# Antibody substitutions against a DUF1491 protein

Target, a DUF1491 domain-containing protein from Rhodospirillales: MTEPKLKAKLFVHAAIRRCSAQAIPVVVAKRGDEDAGTILVRVYRGGGLYDIWSQARDAKGTLGWLKASGAEPVPEDRAESYVTRARDVDWDLWVLDVDSLDGTVPFIDHVIPANL

Starting antibody Fv, numbered sequentially along each chain: VH: QVQLVQSGAEVKKPGASVKVSCKGSGYTFTDYLIHWVRQAPGQRLEWIGEILVPLGWTYYNQKFKGRVTLTVDISASTAYMELSSLRSEDTAVYYCARLSVSGDLHPYLDVWGQGTLVTVSS VL: DVVMTQSPLSLPVTPGEPASISCRSSQSINDEDPFTSLNWYLQKPGQSPQLLIYGISNRFSGVPDRFSGSGSGTDFTLKISRVEAEDVGVYYCMQMNLTTPTFGQGTKVEIK

Backbone model:
Amino acid sequence: MTEPKLKAKLFVHAAIRRCSAQAIPVVVAKRGDEDAGTILVRVYRGGGLYDIWSQARDAKGTLGWLKASGAEPVPEDRAESYVTRARDVDWDLWVLDVDSLDGTVPFIDHVIPANL
Amino acid sequence: QVQLVQSGAEVKKPGASVKVSCKGSGYTFTDYLIHWVRQAPGQRLEWIGEILVPLGWTYYNQKFKGRVTLTVDISASTAYMELSSLRSEDTAVYYCARLSVSGDLHPYLDVWGQGTLVTVSS
Amino acid sequence: DVVMTQSPLSLPVTPGEPASISCRSSQSINDEDPFTSLNWYLQKPGQSPQLLIYGISNRFSGVPDRFSGSGSGTDFTLKISRVEAEDVGVYYCMQMNLTTPTFGQGTKVEIK
Repeated sequence: MTEPKLKAKLFVHAAIRRCSAQAIPVVVAKRGDEDAGTILVRVYRGGGLYDIWSQARDAKGTLGWLKASGAEPVPEDRAESYVTRARDVDWDLWVLDVDSLDGTVPFIDHVIPANL
Repeated sequence: QVQLVQSGAEVKKPGASVKVSCKGSGYTFTDYLIHWVRQAPGQRLEWIGEILVPLGWTYYNQKFKGRVTLTVDISASTAYMELSSLRSEDTAVYYCARLSVSGDLHPYLDVWGQGTLVTVSS
Repeated sequence: DVVMTQSPLSLPVTPGEPASISCRSSQSINDEDPFTSLNWYLQKPGQSPQLLIYGISNRFSGVPDRFSGSGSGTDFTLKISRVEAEDVGVYYCMQMNLTTPTFGQGTKVEIK
């Protein structure tokens, strides 16, 4: 039994408005499945560098965010490669592009720690 | 049957606060946003703010800066709007409404509460 | 904020005849932009607003096909092909985008 989930289109709408309230630019780079689509966030950090965030569930099954790019921002070609592969394997995926030089993404609340 | 049912009319003095309730039924309350809109006598509709029910995220019309607070009680399927430091120009009918988004990503308010008259007498 | 301007503000009509309401926005509204919509509402006397049209031209569920919406850019129109007595009330256009939603002044439709 999967945990109940807010419809993706409604979450994306609220997330973009939350960014707008803080003057953080965001666009929908790819529309996903309106109900069940998962969300990938590509954050431009300046200097041709990016963070990549993906939705994941933690060990307790709680929905959260994993920084798929790792501890440091990555170059554009690696970010594009990750996004392209993610889109190829998941047609339901939403991709949001966020311009945030300091890395702030107001709708990323529950961060799943990386296992090192 | 999807419904939003609001609390009854209020009469307040200037400087007081009012808290209007909006109870949702007939749908999964935590799957949606609730918006608040008011209409002063003879005036156009005016948007107050919104709340994302499951997360409590809020966005307010700057016109109401610091005077409006939106909250939810998920266990009661109820949203609340509190307006403080009331003035006579705050006399209006206050509505809650549910946000829907179409498959083409068009937002709209599909279900409205019956409205709550708030009268601020000087 | 996007300013929405309706005309006419008062529209007396004879039942069975067409009616047309104009809405102009201070900024362009492109309904292909995500989370952007030009909507039309009817507020009948003593009632809360009810949705008629969303996304410029999409009739909401249960809305009679005599109602239609059109427009682009900054100019939008609601048409009623044959006005009925139950259509009296105040019609509002509304824009929703990623900023503050705003309404027009309203157009009061009444039987003459």

All structures and binding outcomes here are computed predictions, and experiments might show otherwise.

## CDR-H3 and the target helix

Step 1. Is heavy-chain p.Ser102Tyr predicted to bind less well than the starting design?

Prediction: Yes, less well. Serine in CDR-H3 grazes target Lys9 and Glu34, whereas tyrosine finds no stable partner. Heavy-chain Leu105 trades target Arg31 for Lys9, and light-chain Pro34 leaves target Val28. The bulky ring may disturb its surroundings while contributing little itself. The start remains the incumbent, the best design so far.

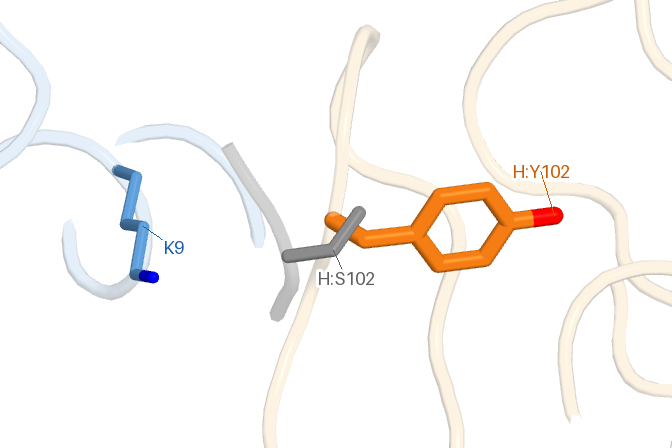
Heavy-chain p.Ser102Tyr near target Lys9, with the old side chain gray, the new one orange and target residues blue. The close-ups each come from a single predicted structure, whose polar contacts are dashed; the text counts only contacts that most of the models share.

Step 2. Categorise heavy-chain p.Ser100Thr by its expected effect: affinity-enhancing, affinity-reducing or affinity-neutral?

Prediction: Affinity-enhancing. Serine has no persistent target contact. Threonine brushes target Leu10, and neighbouring heavy-chain Val101 now reaches target His13. The branched side chain may help settle CDR-H3 against the helix. The substitution is carried forward.

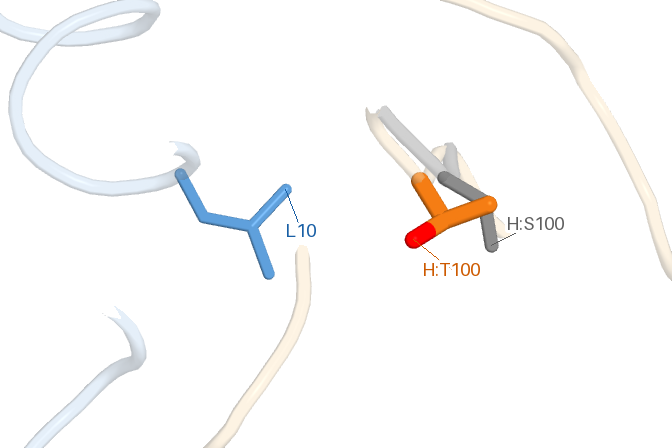
Heavy-chain p.Ser100Thr beside target Leu10.

Step 3. Is heavy-chain p.Leu99Phe + p.Val101Ile modelled as a better binder than the incumbent?

Prediction: Yes, it is the better binder. Phenylalanine rests against target Leu10 and His13, which leucine only skims. Isoleucine keeps valine's backbone hydrogen bond to target Lys9 and its contacts with Lys9, Leu10 and His13. Larger hydrophobic groups plausibly cover this helix face better, although light-chain Asn97 loses its backbone hydrogen bond to target Arg17. Both substitutions are kept, and neither can be credited alone.

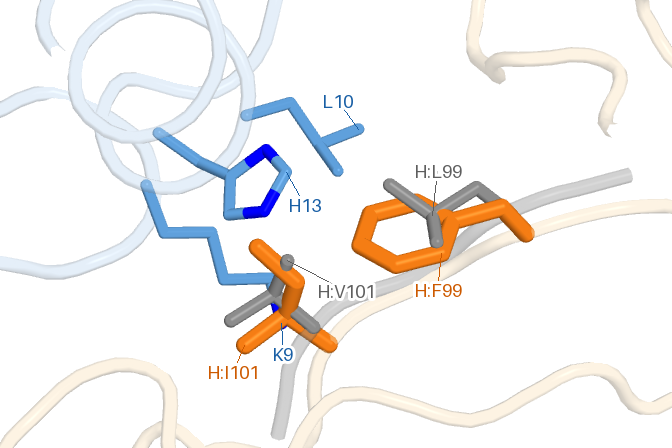
Heavy-chain p.Leu99Phe + p.Val101Ile with target Lys9, Leu10 and His13.

## Around target Arg17 and Arg31

Step 4. Is light-chain p.Pro101Asp expected to bind more tightly than the incumbent?

Prediction: Yes, more tightly. Proline in CDR-L3 scarcely reaches target Arg17, while aspartate forms a salt bridge with it, the likely source of the gain. A backbone hydrogen bond to that arginine returns at light-chain Asn97 and disappears at light-chain Thr99. Heavy-chain Leu105 also meets target Lys9, and light-chain Leu98 meets target His13. The aspartate is carried forward.

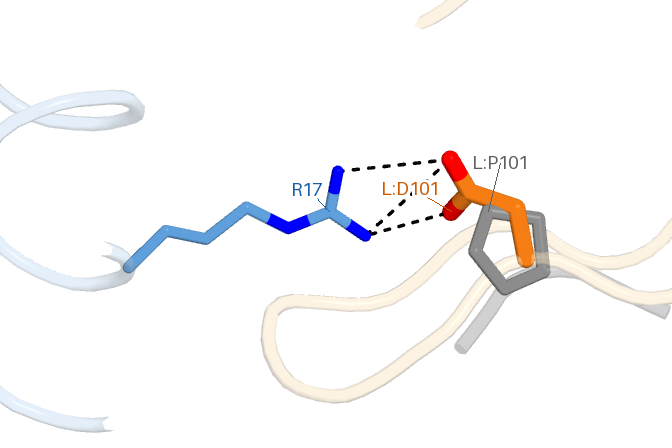
Light-chain p.Pro101Asp beside target Arg17.

Step 5. Is light-chain p.Pro34Gly predicted to bind less well than the incumbent?

Prediction: No, just as well. This CDR-L1 position gives up proline's packing against target Val28 for a glancing contact with Arg31. Light-chain Asp33 gains a backbone hydrogen bond to target Arg31, and heavy-chain Glu50 hydrogen-bonds to target His13, perhaps compensating. Proline stays.

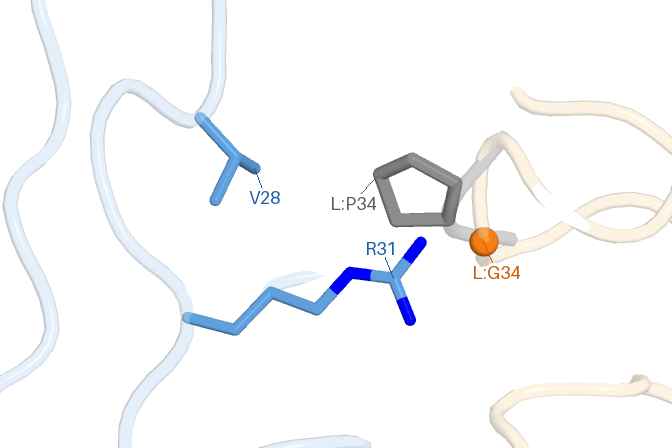
Light-chain p.Pro34Gly with target Val28 and Arg31.

Step 6. Does heavy-chain p.Ser102Lys + light-chain p.Leu98Glu enhance, reduce or preserve computed affinity?

Prediction: The pair is affinity-neutral. Lysine loses serine's faint contacts with target Lys9 and Glu34. Glutamate drops leucine's contact with target His13 but still lies against Ile16 and keeps the backbone hydrogen bond to Arg17. Neither original side chain appears essential, and the incumbent is unchanged.

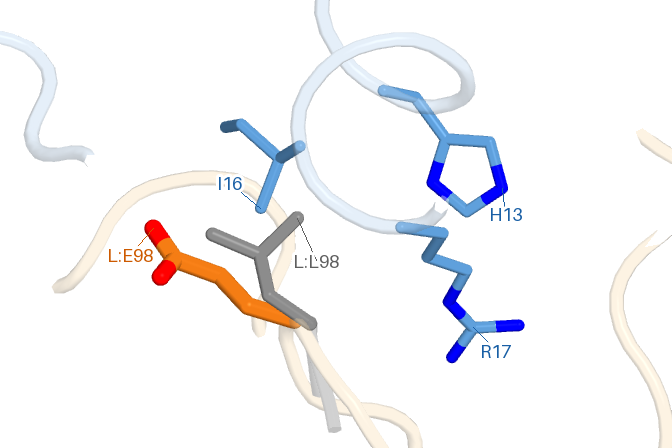
Light-chain p.Leu98Glu with target His13, Ile16 and Arg17.

Step 7. Is heavy-chain p.Gly103Asn expected to be a better binder than the incumbent?

Prediction: No, they are on par. Asparagine in CDR-H3 preserves glycine's backbone hydrogen bond to target Arg31, adds a hydrogen bond to Lys9 and leans on Glu34. The cost of stripping water from polar groups may cancel the benefit. Glycine stays.

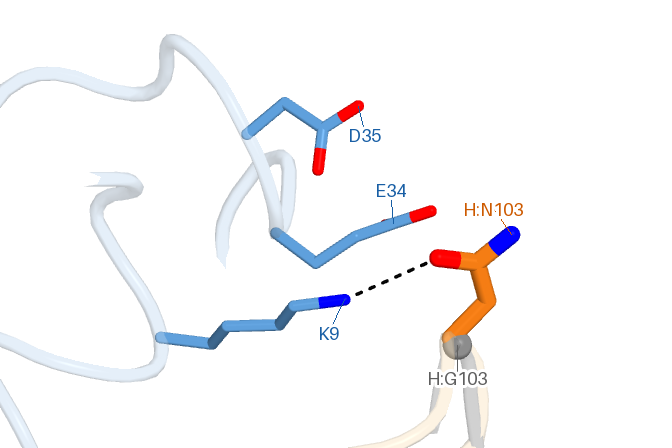
Heavy-chain p.Gly103Asn with target Lys9, Glu34 and Asp35.

Step 8. Is heavy-chain p.Gly103Phe + light-chain p.Asp101Trp modelled to bind more tightly than the incumbent?

Prediction: No, binding is far weaker. Phenylalanine lies against target Glu34 but forfeits the backbone hydrogen bond to Arg31. Tryptophan contacts target His13 and Arg17 but cannot form aspartate's salt bridge. Heavy-chain Trp47 and light-chain Asn97 also lose their hold on that arginine, and heavy-chain Leu105 leaves target Lys9. Step 4 makes the missing charge a likely contributor, though either ring could do harm. Both are discarded.

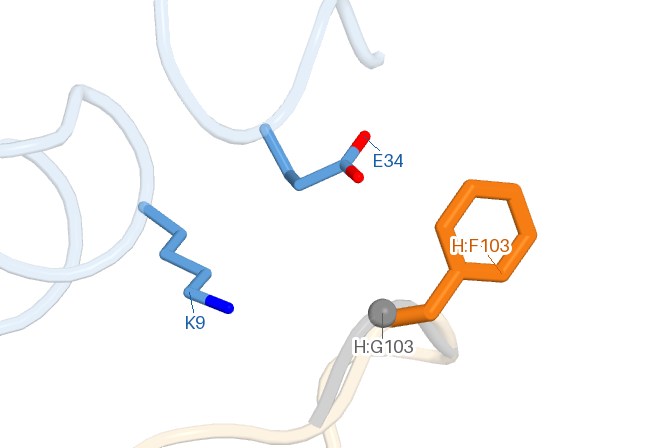
Heavy-chain p.Gly103Phe with target Lys9 and Glu34.

## Along the target helix

Step 9. Is light-chain p.Phe35Leu predicted to bind less well than the incumbent?

Prediction: No, just as well. Phenylalanine in CDR-L1 spans target Lys9, Val12, His13, Ile16 and Trp94, of which leucine retains only Val12 and His13. Heavy-chain Leu33 and Glu50 engage target His13 as light-chain Leu98 withdraws from it, and heavy-chain Trp47 leaves target Arg17. This rearrangement may accommodate the smaller hydrophobic group. Phenylalanine stays.

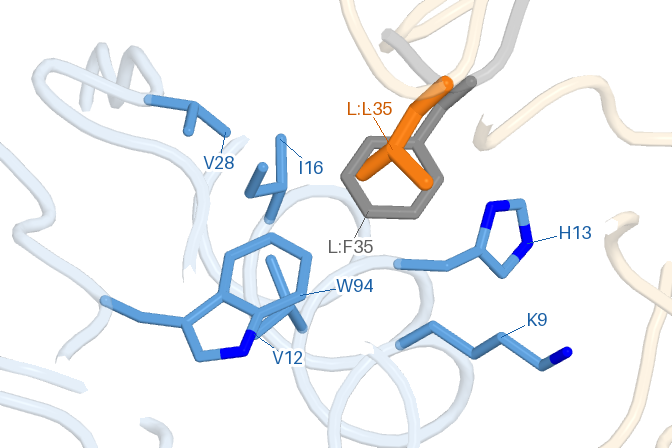
Light-chain p.Phe35Leu with target Lys9, Val12, His13, Ile16, Val28 and Trp94.

Step 10. Is heavy-chain p.Tyr59Lys + p.Ile101Tyr expected to be affinity-enhancing, affinity-reducing or affinity-neutral?

Prediction: Strongly affinity-reducing. Tyr59 in CDR-H2 covers target Arg17 and Ala21, whereas lysine loses Ala21 and puts a positive charge beside the arginine. Tyrosine at 101 keeps isoleucine's contacts and adds a hydrogen bond to target His13. Elsewhere, heavy-chain Trp47 and Leu105 part from target Arg17 and Trp94, respectively. Repulsion and crowding are both plausible causes, and this pair cannot separate them. The incumbent stands.

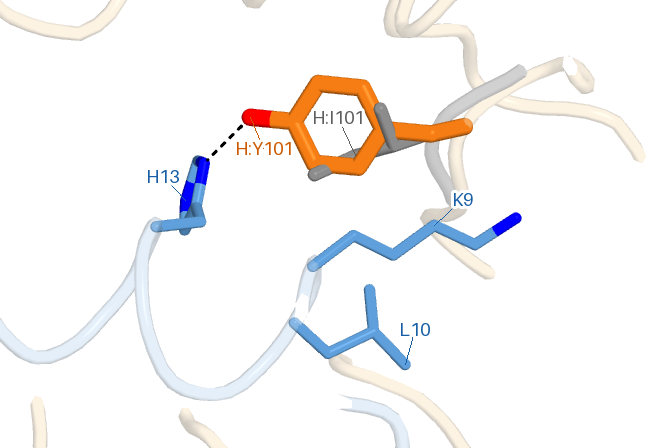
Heavy-chain p.Ile101Tyr with target Lys9, Leu10 and His13.

## The margins of the interface

Step 11. Is heavy-chain p.Thr100Ser + p.Gly103Asp modelled as a better binder than the incumbent?

Prediction: No, they are on par. Serine, like threonine, grazes target Leu10. Aspartate exchanges glycine's backbone hydrogen bond to target Arg31 for a salt bridge with Lys9, but sits near the target's acidic Glu34 and Asp35. Attraction may offset repulsion, or undoing step 2 may hide a gain. Neither substitution is kept.

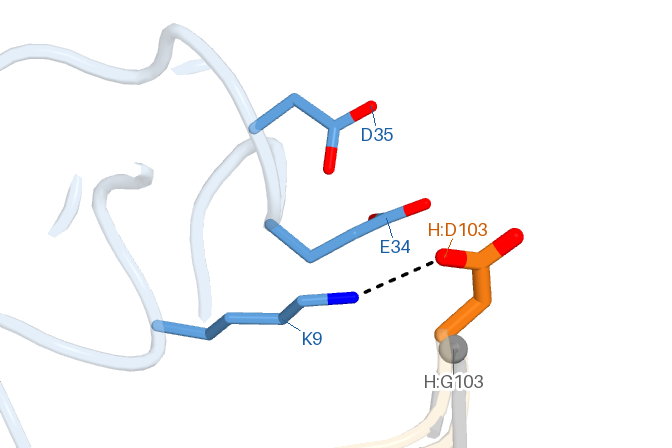
Heavy-chain p.Gly103Asp with target Lys9, Glu34 and Asp35.

Step 12. Is heavy-chain p.Asp31Lys predicted to bind more tightly than the incumbent?

Prediction: No, binding is essentially unchanged. Either residue at this CDR-H1 position only skims target Lys5, Leu6 and Leu10, probably too loosely for charge reversal to matter. Light-chain Phe35 loses target Ile16 without evident cost. Aspartate stays.

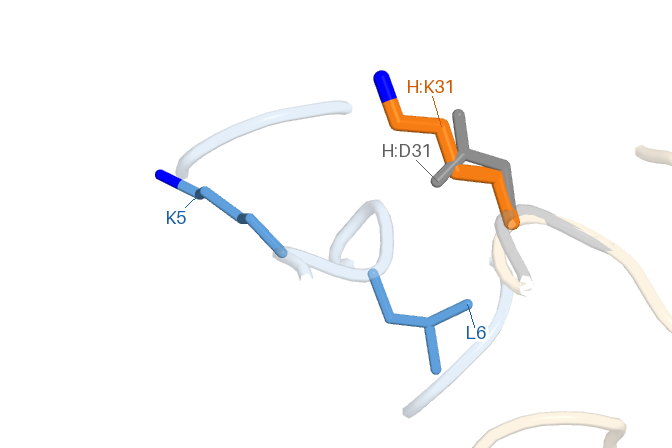
Heavy-chain p.Asp31Lys near target Lys5 and Leu6.

Step 13. Is heavy-chain p.Thr100Val + p.Gly103Asp expected to bind less well than the incumbent?

Prediction: No, just as well. Valine mimics threonine's shape and its light touch on target Leu10. Aspartate again pairs with target Lys9 close to Glu34 and Asp35, this time retaining the backbone hydrogen bond to Arg31. The mixed charges of this patch may limit what a salt bridge can add. The incumbent stands.

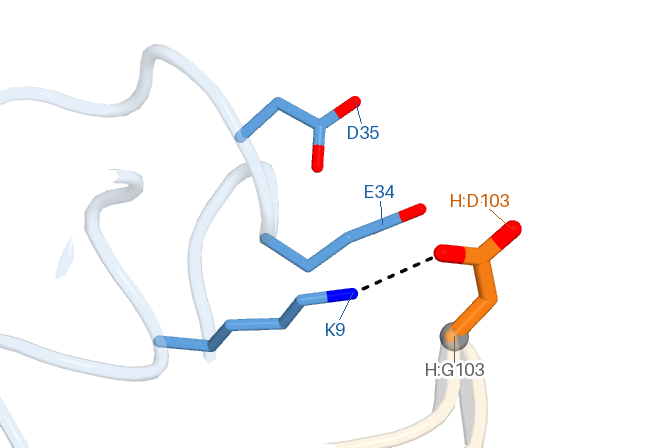
Heavy-chain p.Gly103Asp beside target Lys9, Glu34 and Asp35.

Step 14. Does heavy-chain p.Thr30Arg + p.Pro54Leu enhance, reduce or preserve predicted affinity?

Prediction: The pair is affinity-neutral. Arginine in CDR-H1 brushes target Leu6, as threonine does, and just reaches Pro4. Leucine in CDR-H2 takes over proline's packing against target Leu6. The longer side chains seem to find little extra surface, and neither is kept.

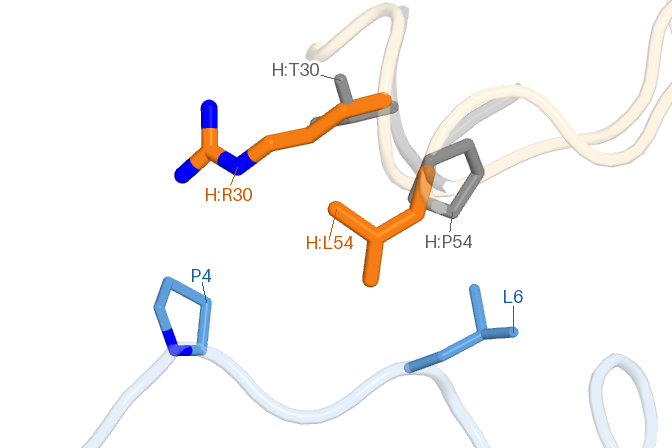
Heavy-chain p.Thr30Arg + p.Pro54Leu with target Pro4 and Leu6.

Step 15. Is heavy-chain p.Asp31Gly modelled as a better binder than the incumbent?

Prediction: No, they are on par. Glycine loses aspartate's slight contact with target Lys5 but stays near Leu6 and Leu10, while heavy-chain Thr28 meets target Pro4. Together with step 12, this suggests the side chain contributes little. The incumbent is unchanged.

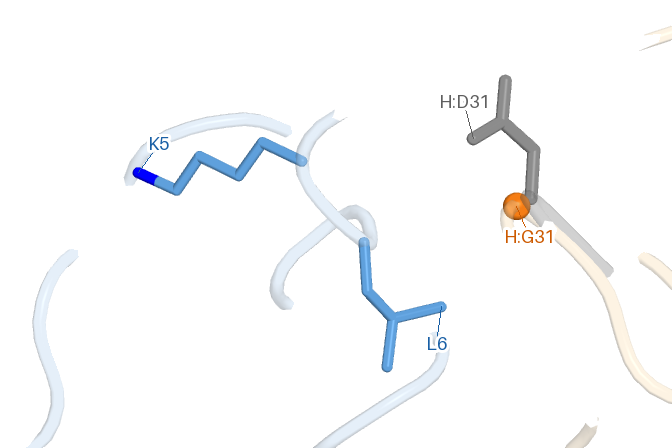
Heavy-chain p.Asp31Gly near target Lys5 and Leu6.

Step 16. Is light-chain p.Leu98Ser expected to bind more tightly than the incumbent?

Prediction: No, binding is about the same. Serine gives up leucine's packing against target His13 and Ile16 but keeps the backbone hydrogen bond to Arg17. Heavy-chain Leu33 and Glu50 engage target His13, while heavy-chain Trp47 leaves target Arg17. As in step 6, the backbone may matter more than the side chain. Leucine stays.

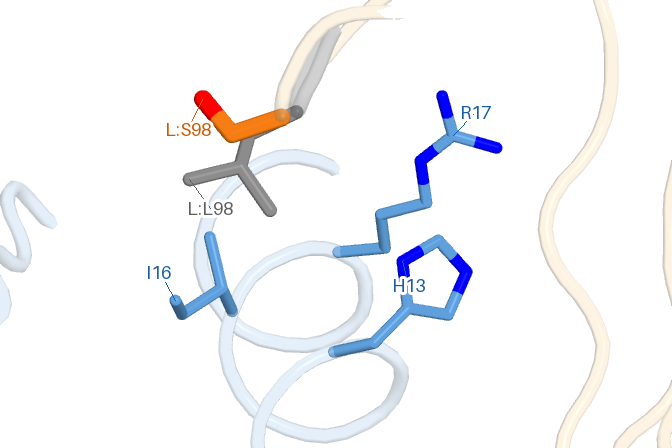
Light-chain p.Leu98Ser with target His13, Ile16 and Arg17.

## The whole interface

The best design combines heavy-chain p.Leu99Phe + p.Ser100Thr + p.Val101Ile with light-chain p.Pro101Asp and is predicted to bind far better than the start.

Its sequence: VH: QVQLVQSGAEVKKPGASVKVSCKGSGYTFTDYLIHWVRQAPGQRLEWIGEILVPLGWTYYNQKFKGRVTLTVDISASTAYMELSSLRSEDTAVYYCARFTISGDLHPYLDVWGQGTLVTVSS VL: DVVMTQSPLSLPVTPGEPASISCRSSQSINDEDPFTSLNWYLQKPGQSPQLLIYGISNRFSGVPDRFSGSGSGTDFTLKISRVEAEDVGVYYCMQMNLTTDTFGQGTKVEIK

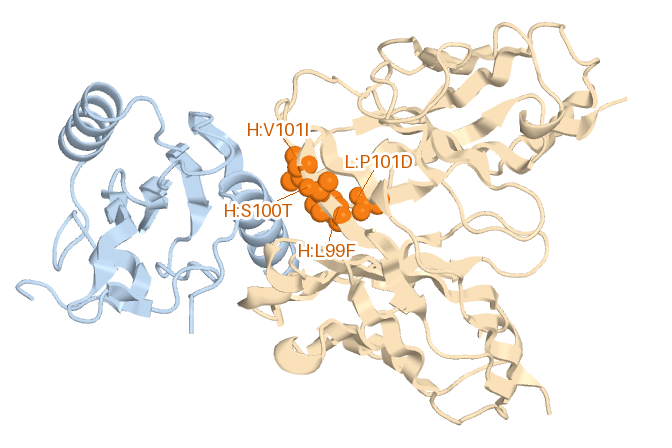
The final complex, with the target pale blue, the binder pale orange and side chains that differ from the start as orange spheres.

The predictions favor hydrophobic cover over target Lys9, Leu10 and His13, supplied by heavy-chain Phe99 and Ile101 with Thr100 between them. At target Arg17 they favor an acidic partner at light-chain 101, alongside heavy-chain Glu50 and the aromatic heavy-chain Trp47 and Tyr59. Heavy-chain Trp57 also covers a broad patch around target Phe11, though no step tests it.

Heavy-chain 31 and light-chain 34, 35 and 98 tolerate the alternatives tried, and extra polar contacts at heavy-chain 103 bring no clear gain. The predictions disfavor tyrosine at heavy-chain 102. With the caution that these come from paired substitutions, they also argue against a positive charge at heavy-chain 59 and bulky aromatics at heavy-chain 101, heavy-chain 103 or light-chain 101.